Mutating a nanobody against a MADF domain-containing protein

The target was a MADF domain-containing protein, possibly just one domain of it, and the binder was a 113-residue nanobody.

Target sequence: MAPCKEEKKFLLELIDMYRSLPALWQIKSKEYSDRQTKDSAYETLLHKYREYYKEGTKDELKKKLNALRTNFRKELKKINDSQKSGAGTAEVYESSQWCFNALLFLVDQETPAPSTSTIQLSQRDTTQEVSDLSF

Starting nanobody: DVQLQASGGGSVQAGGSLRLSCVASQNISELFFLGWYRQVPGSQRERVALIVKKHKDYAGSVEGRFTISRDNAKNSIYLQMNNLKPEDSAVYYCRAYKDKDYWGQGTQVTVSS

The two are predicted to dock like this:
Amino acid sequence: MAPCKEEKKFLLELIDMYRSLPALWQIKSKEYSDRQTKDSAYETLLHKYREYYKEGTKDELKKKLNALRTNFRKELKKINDSQKSGAGTAEVYESSQWCFNALLFLVDQETPAPSTSTIQLSQRDTTQEVSDLSF
Amino acid sequence: DVQLQASGGGSVQAGGSLRLSCVASQNISELFFLGWYRQVPGSQRERVALIVKKHKDYAGSVEGRFTISRDNAKNSIYLQMNNLKPEDSAVYYCRAYKDKDYWGQGTQVTVSS
């Protein structure tokens, strides 16, 4: 069910507050690895969440954030896949997610980060490690 | 492989403007994520601006002063930087992503007070 105008406005404010709390989304930050900072950030965001969803729980908030991130990741993949088809710009997929622009701050966290040397490094490191572990 | 060449850096006084350019070796209409990042020595590289299709995003510290754009005909990505401040001094890197990351070599921006 698509959110109404008032709910969309609230959710954009929630997303903006989420953006200001890197402990909740910026995987490589030190705040993300600090449990006390992360717990405090969740309580801050939960307080905002309850302005609209009066009886909201931390678990419900986490599920909402995960759904937003999952849908965002799907939209990114659709856009990326449409560009690989060799189609012109007019045929490249346009996101229908109403909050897509508001979630762009997550792009570095949601794009695949393939290792170009994983196979080569794994072969060298695995050989070295196997001899040390006597497999 | 995509090669990216960044240029347009230099020294300016506070309040000045610069336009950074990044030329790609491939058709940029086929590149997915295009962005500008900056780094000062001893710090992590930070995203300044991003473009995905028609959607743009900016770091809060540059909102309203910087504009990212692209010109598919010239295989180029631009960063227009207005009202520059000393804290904008950094090496600026362009980034393109498709199946993996491609980075430009960087261009130095120095803003004097």

Residues are numbered sequentially along each chain, not by an antibody scheme. The site on the target combined a greasy helical surface (L76, I79, F100, L104, F105, V107), polar and charged helix residues (R19, N80, D108), and loops around Q83, V92 and P112. All structures and binding effects here came from computation, with nothing measured. Each step was built on the best design so far, the current lead, and compared with it.

Step 1. D57→Y in CDR2 ranked far worse than the starting design. The aspartate had formed a salt bridge with target R19 and rested against target L104. With tyrosine, no reliable binding pose emerged, so the cause could only be inferred: a large ring may not have fitted there.

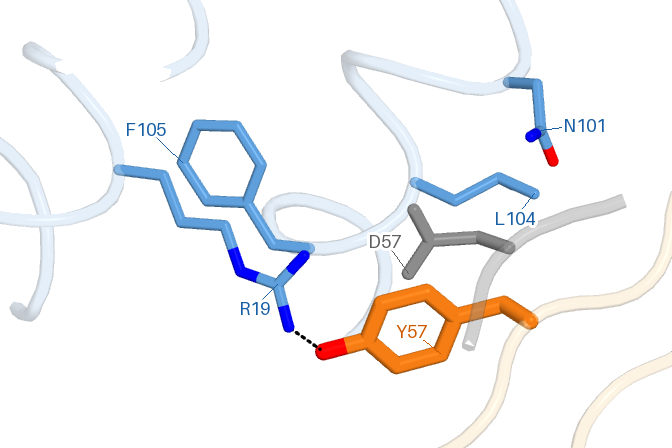
D57→Y beside target R19, N101, L104 and F105, with the old side chain gray, the new one orange and target residues blue. The close-ups each come from a single predicted structure, whose polar contacts are dashed; the text counts only contacts that most of the models share.

Step 2. K54→N in CDR2 scored level with the current lead. The lysine had only grazed target E94, and asparagine made no lasting contact. Nanobody H55 gained packing and a hydrogen bond with target N101, to no net benefit, and the mutation was dropped.

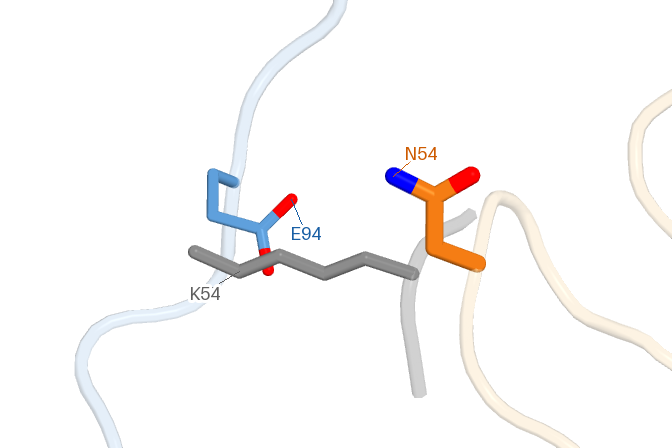
K54→N near target E94.

Step 3. K53→P in CDR2 left the ranking about unchanged. Lysine had made a salt bridge with target E94 and a hydrogen bond to the backbone of target V92. Proline could make neither, but packed against target I79 as well as V92. These and nearby changes apparently balanced out, and lysine stayed.

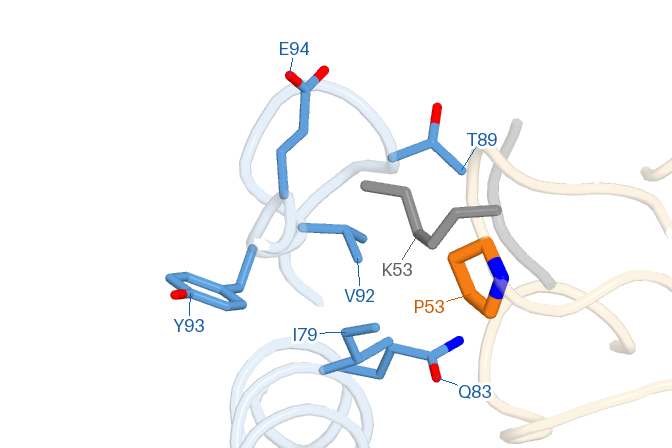
K53→P with target I79, V92, Y93 and E94.

Step 4. K98→P in CDR3 was neither superior nor inferior by the score. Lysine had merely brushed target N80 and K84, so it probably had little to lose in this design. Proline had no stable contact, and some CDR1 contacts with target L76, I79 and Q83 lapsed. It was not kept.

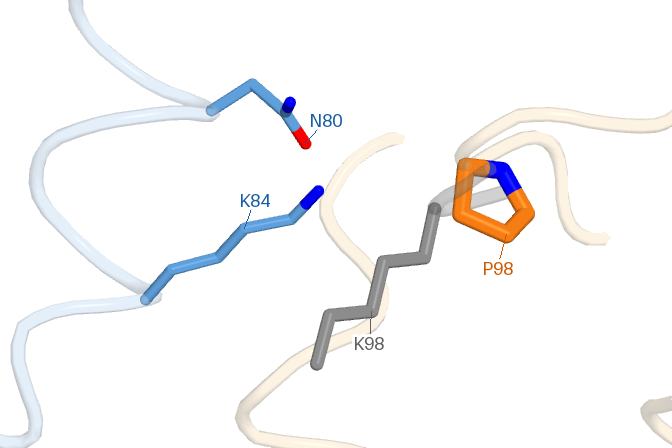
K98→P near target N80 and K84.

Step 5. Y97→M in CDR3 also scored about even and was set aside. Tyrosine's hydrogen bond to the backbone of target P112 disappeared and methionine supplied no replacement, suggesting that this bond contributed little.

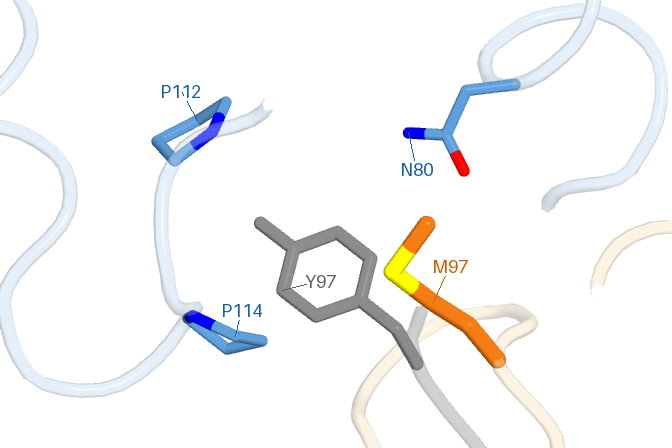
Y97→M with target N80, P112 and P114.

Step 6. D57→E in CDR2, together with R95→W and D99→L in CDR3, scored far below the current lead. Nanobody D57 and R95 had formed salt bridges with target R19 and D108, respectively, while D99 lay at the fringe of the interface. The variant could not be placed on the target with confidence, and no single mutation could be blamed.

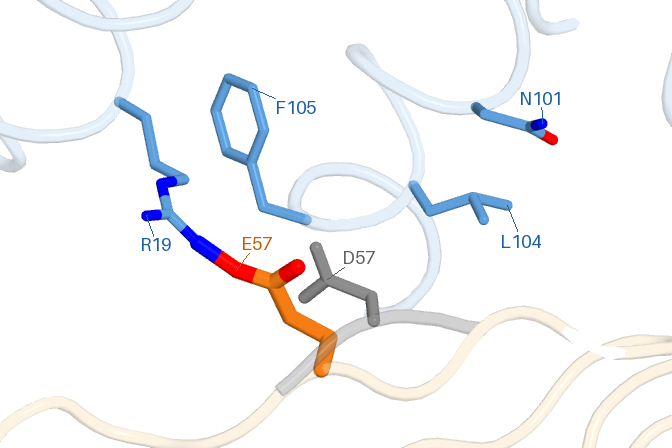
D57→E with target R19, N101, L104 and F105.

Step 7. D57→F was far inferior by the score. Like tyrosine, phenylalanine left no trustworthy pose. The tyrosine hydroxyl was therefore unlikely to have been the problem, and aromatic bulk beside target R19 and L104 remained a plausible cause.

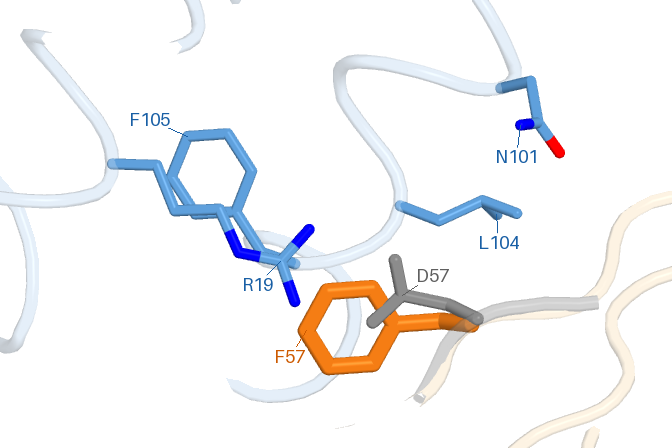
D57→F, laid onto the earlier design's pose, with target R19, N101, L104 and F105.

Step 8. F32→L and F33→W in CDR1, with H55→R in CDR2, ranked better, and the variant became the current lead. Leucine kept phenylalanine's packing on target I79 and N80 but not L76. Tryptophan lay against target V107 and D108, where phenylalanine had touched V107 and T111. Arginine retained histidine's contacts with target F100 and L104 and added packing and a hydrogen bond with N101, as suits a long chain with a polar tip. Meanwhile, nanobody K53 lost its bonds to target V92 and E94. The gain could be credited only to the mutations as a group.

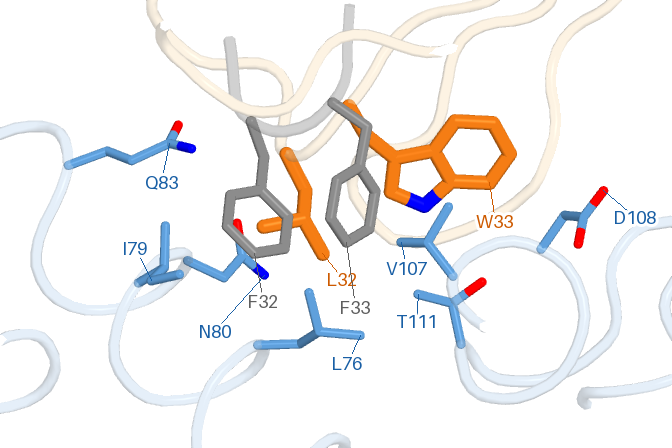
F32→L and F33→W with target L76, I79, N80, V107, D108 and T111.

Step 9. V52→L in CDR2 scored above the current lead and was carried forward. Valine had packed on target L104, whereas leucine only skimmed target L76, I79 and V107, so its direct contacts did not explain the gain. Nanobody K98 acquired a backbone hydrogen bond to target N80, hinting that the longer side chain had subtly reseated the binder.

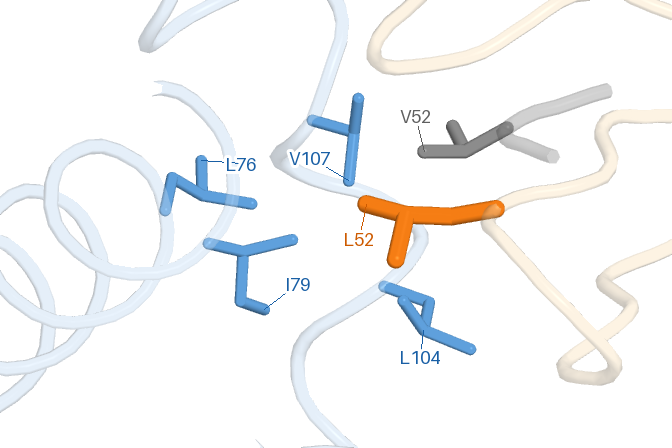
V52→L among target L76, I79, L104 and V107.

Step 10. K53→Q proved superior by the score and became part of the current lead. By then lysine only packed on target V92, with no salt bridge for its charge. Glutamine packed on target I79 and hydrogen-bonded to the backbone of target Y93, so a neutral amide plausibly suited this border between greasy helix and loop. Nanobody Y97 also gained packing on target P112, while L31 lost its backbone bond to target Q83.

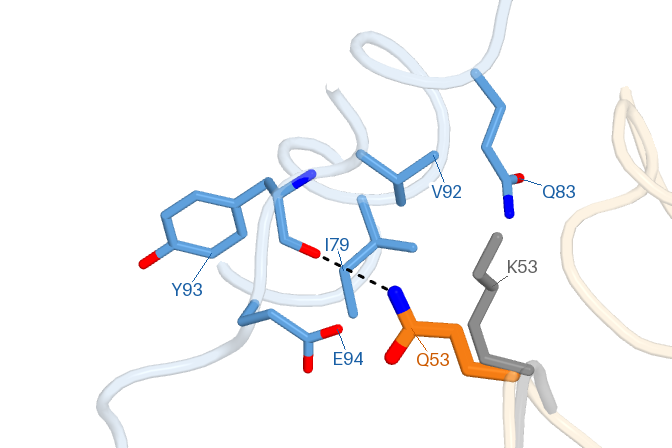
K53→Q with target I79, Q83, V92, Y93 and E94.

Step 11. L32→I ranked far worse. Leucine had packed on target I79 and N80, while isoleucine touched N80 and Q83 and left I79. Hydrogen bonds from nanobody W33 to target T111 and from K98 to target N80 were also lost. Since the two side chains are equal in size, branching close to the backbone may have disturbed how CDR1 sat.

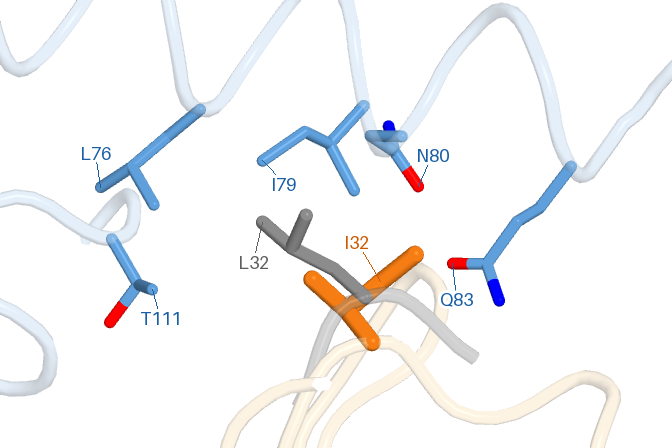
L32→I with target I79, N80, Q83 and T111.

Step 12. W33→Y roughly tied with the current lead. Both rings packed on target V107 and hydrogen-bonded to target T111, and tyrosine added a hydrogen bond to target D108. Either aromatic with a polar group seemed to serve, and tryptophan was retained.

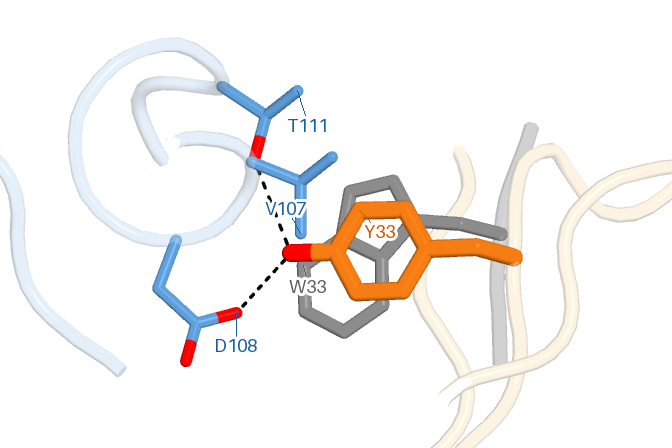
W33→Y with target V107, D108 and T111.

Step 13. D57→K and Y58→F in CDR2, plus Y97→L in CDR3, were together far inferior by the score. Nanobody D57 and the backbone of Y58 had both bonded to target R19, and Y97 had rested on target T111 and P112. No dependable pose remained. Repulsion between the new lysine and target R19 was a reasonable suspect, though this variant did not isolate it.

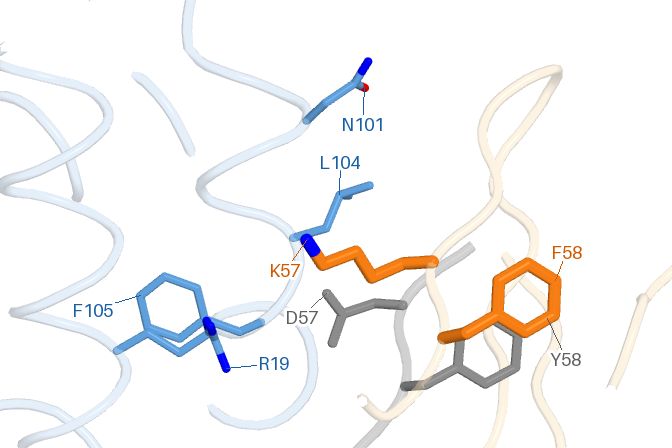
D57→K and Y58→F with target R19, N101, L104 and F105.

Step 14. Y58→F alone made no appreciable difference to the score and was not adopted. The hydrogen bond to target R19 came from the backbone and survived removal of the hydroxyl. This mutation by itself thus did not account for the previous result.

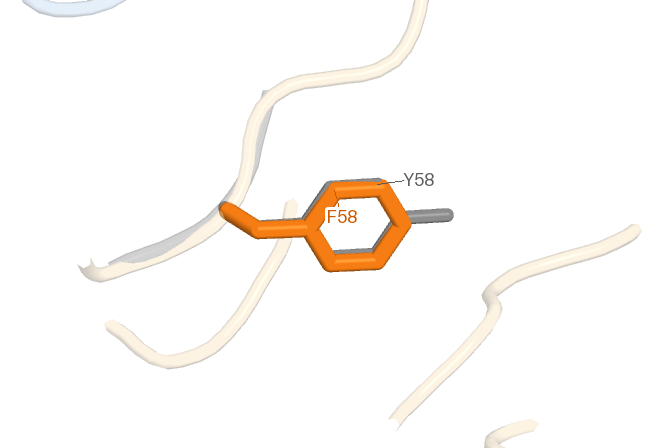
Y58→F, with no target residue close enough to be drawn.

Step 15. K98→N scored below the current lead. Unlike in step 4, lysine was now well engaged, packing on target N80 and hydrogen-bonding to it and to the backbone of target Q83. The shorter asparagine hardly reached target N80 or K84. New bonds from nanobody D99 to those two residues apparently did not make up the loss, so lysine stayed.

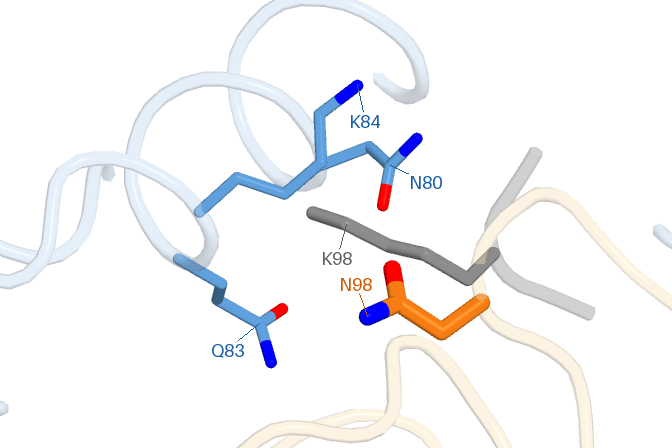
K98→N with target N80, Q83 and K84.

Step 16. Y97→W ranked about the same and was not kept. Tyrosine had packed on target T111 and P112, while tryptophan packed on T111 and hydrogen-bonded to its backbone. As with methionine earlier, this position seemed tolerant.

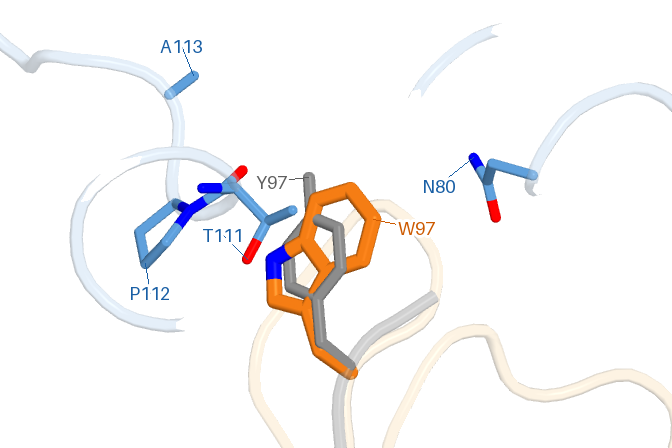
Y97→W with target T111, P112 and A113.

Step 17. D57→L scored on a par with the current lead, which stayed in place. Leucine gave up the salt bridge to target R19 but packed on target F105 as well as L104, and the close approach of nanobody R47 to the like-charged R19 disappeared. The salt bridge was therefore replaceable in this design. That fitted a size limit at position 57, although the aromatics had been tried on a different lead.

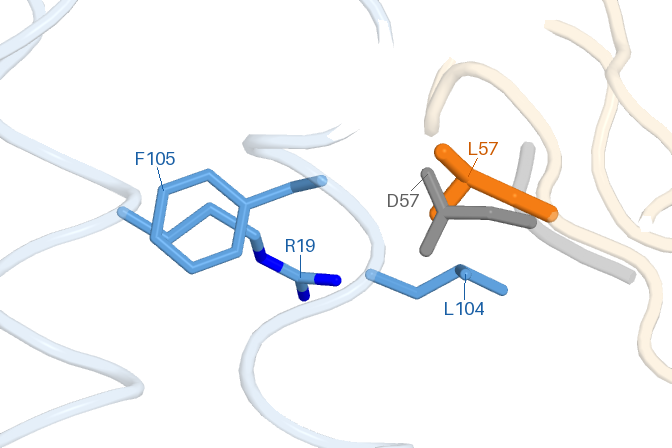
D57→L with target R19, L104 and F105.

Step 18. R95→W on its own ranked far worse. Arginine had been only lightly touching target D108, T111 and P112, and tryptophan found no steady contact. The pose shifted, with nanobody L32 leaving target N80 and W33 losing its contacts with target D108 and T111. The bulky ring may have displaced neighboring CDR1.

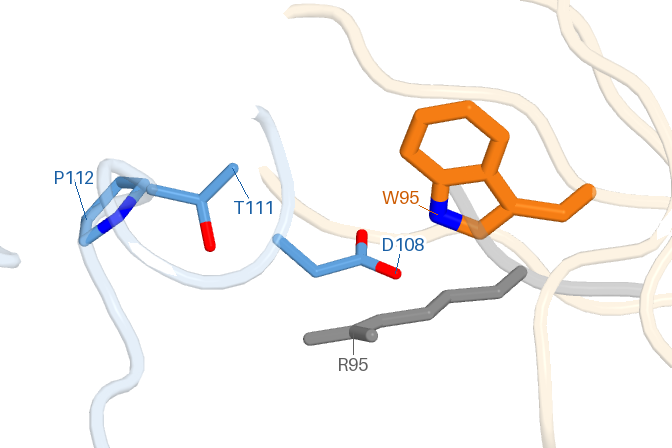
R95→W with target D108, T111 and P112.

The best design overall was the lead from step 10, carrying F32→L, F33→W, V52→L, K53→Q and H55→R. It ranked far better than the start, and its interface was predicted with confidence.

Final nanobody: DVQLQASGGGSVQAGGSLRLSCVASQNISELLWLGWYRQVPGSQRERVALILQKRKDYAGSVEGRFTISRDNAKNSIYLQMNNLKPEDSAVYYCRAYKDKDYWGQGTQVTVSS

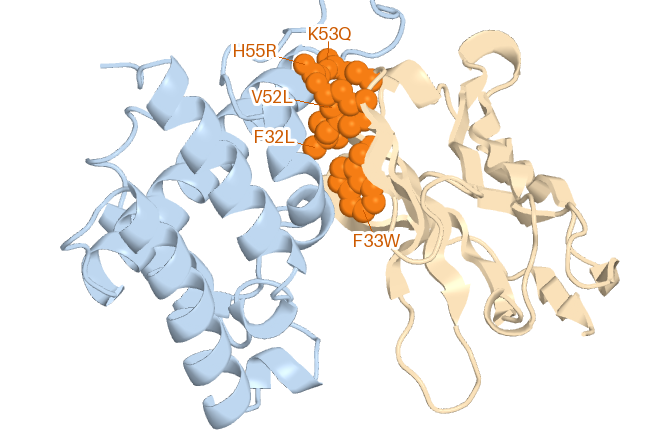
The final complex, with the target pale blue, the nanobody pale orange and side chains that differ from the start as orange spheres.

For this target, the predictions favored hydrophobic packing along the helices, edged by hydrogen bonds. In CDR1, that meant leucine at 32 against target I79 and N80, and tryptophan or tyrosine at 33 over target V107 and D108. In CDR2, it meant leucine at 52, which finally packed on target F100, and glutamine at 53 between target I79 and the Y93 backbone. Arginine at 55 spanned target E94, F100, N101 and L104, though it was never tested alone. Position 57 accepted aspartate facing target R19 or leucine against target L104 and F105. In CDR3, the long lysine at 98 was preferred for reaching target N80 and Q83. Framework Y37 and R47 bonded to target D108 but were never varied, while positions 54, 58 and 97 tolerated the single mutations tried. The predictions argued against aromatics and possibly a positive charge at 57, isoleucine at 32, asparagine at 98 and tryptophan at 95.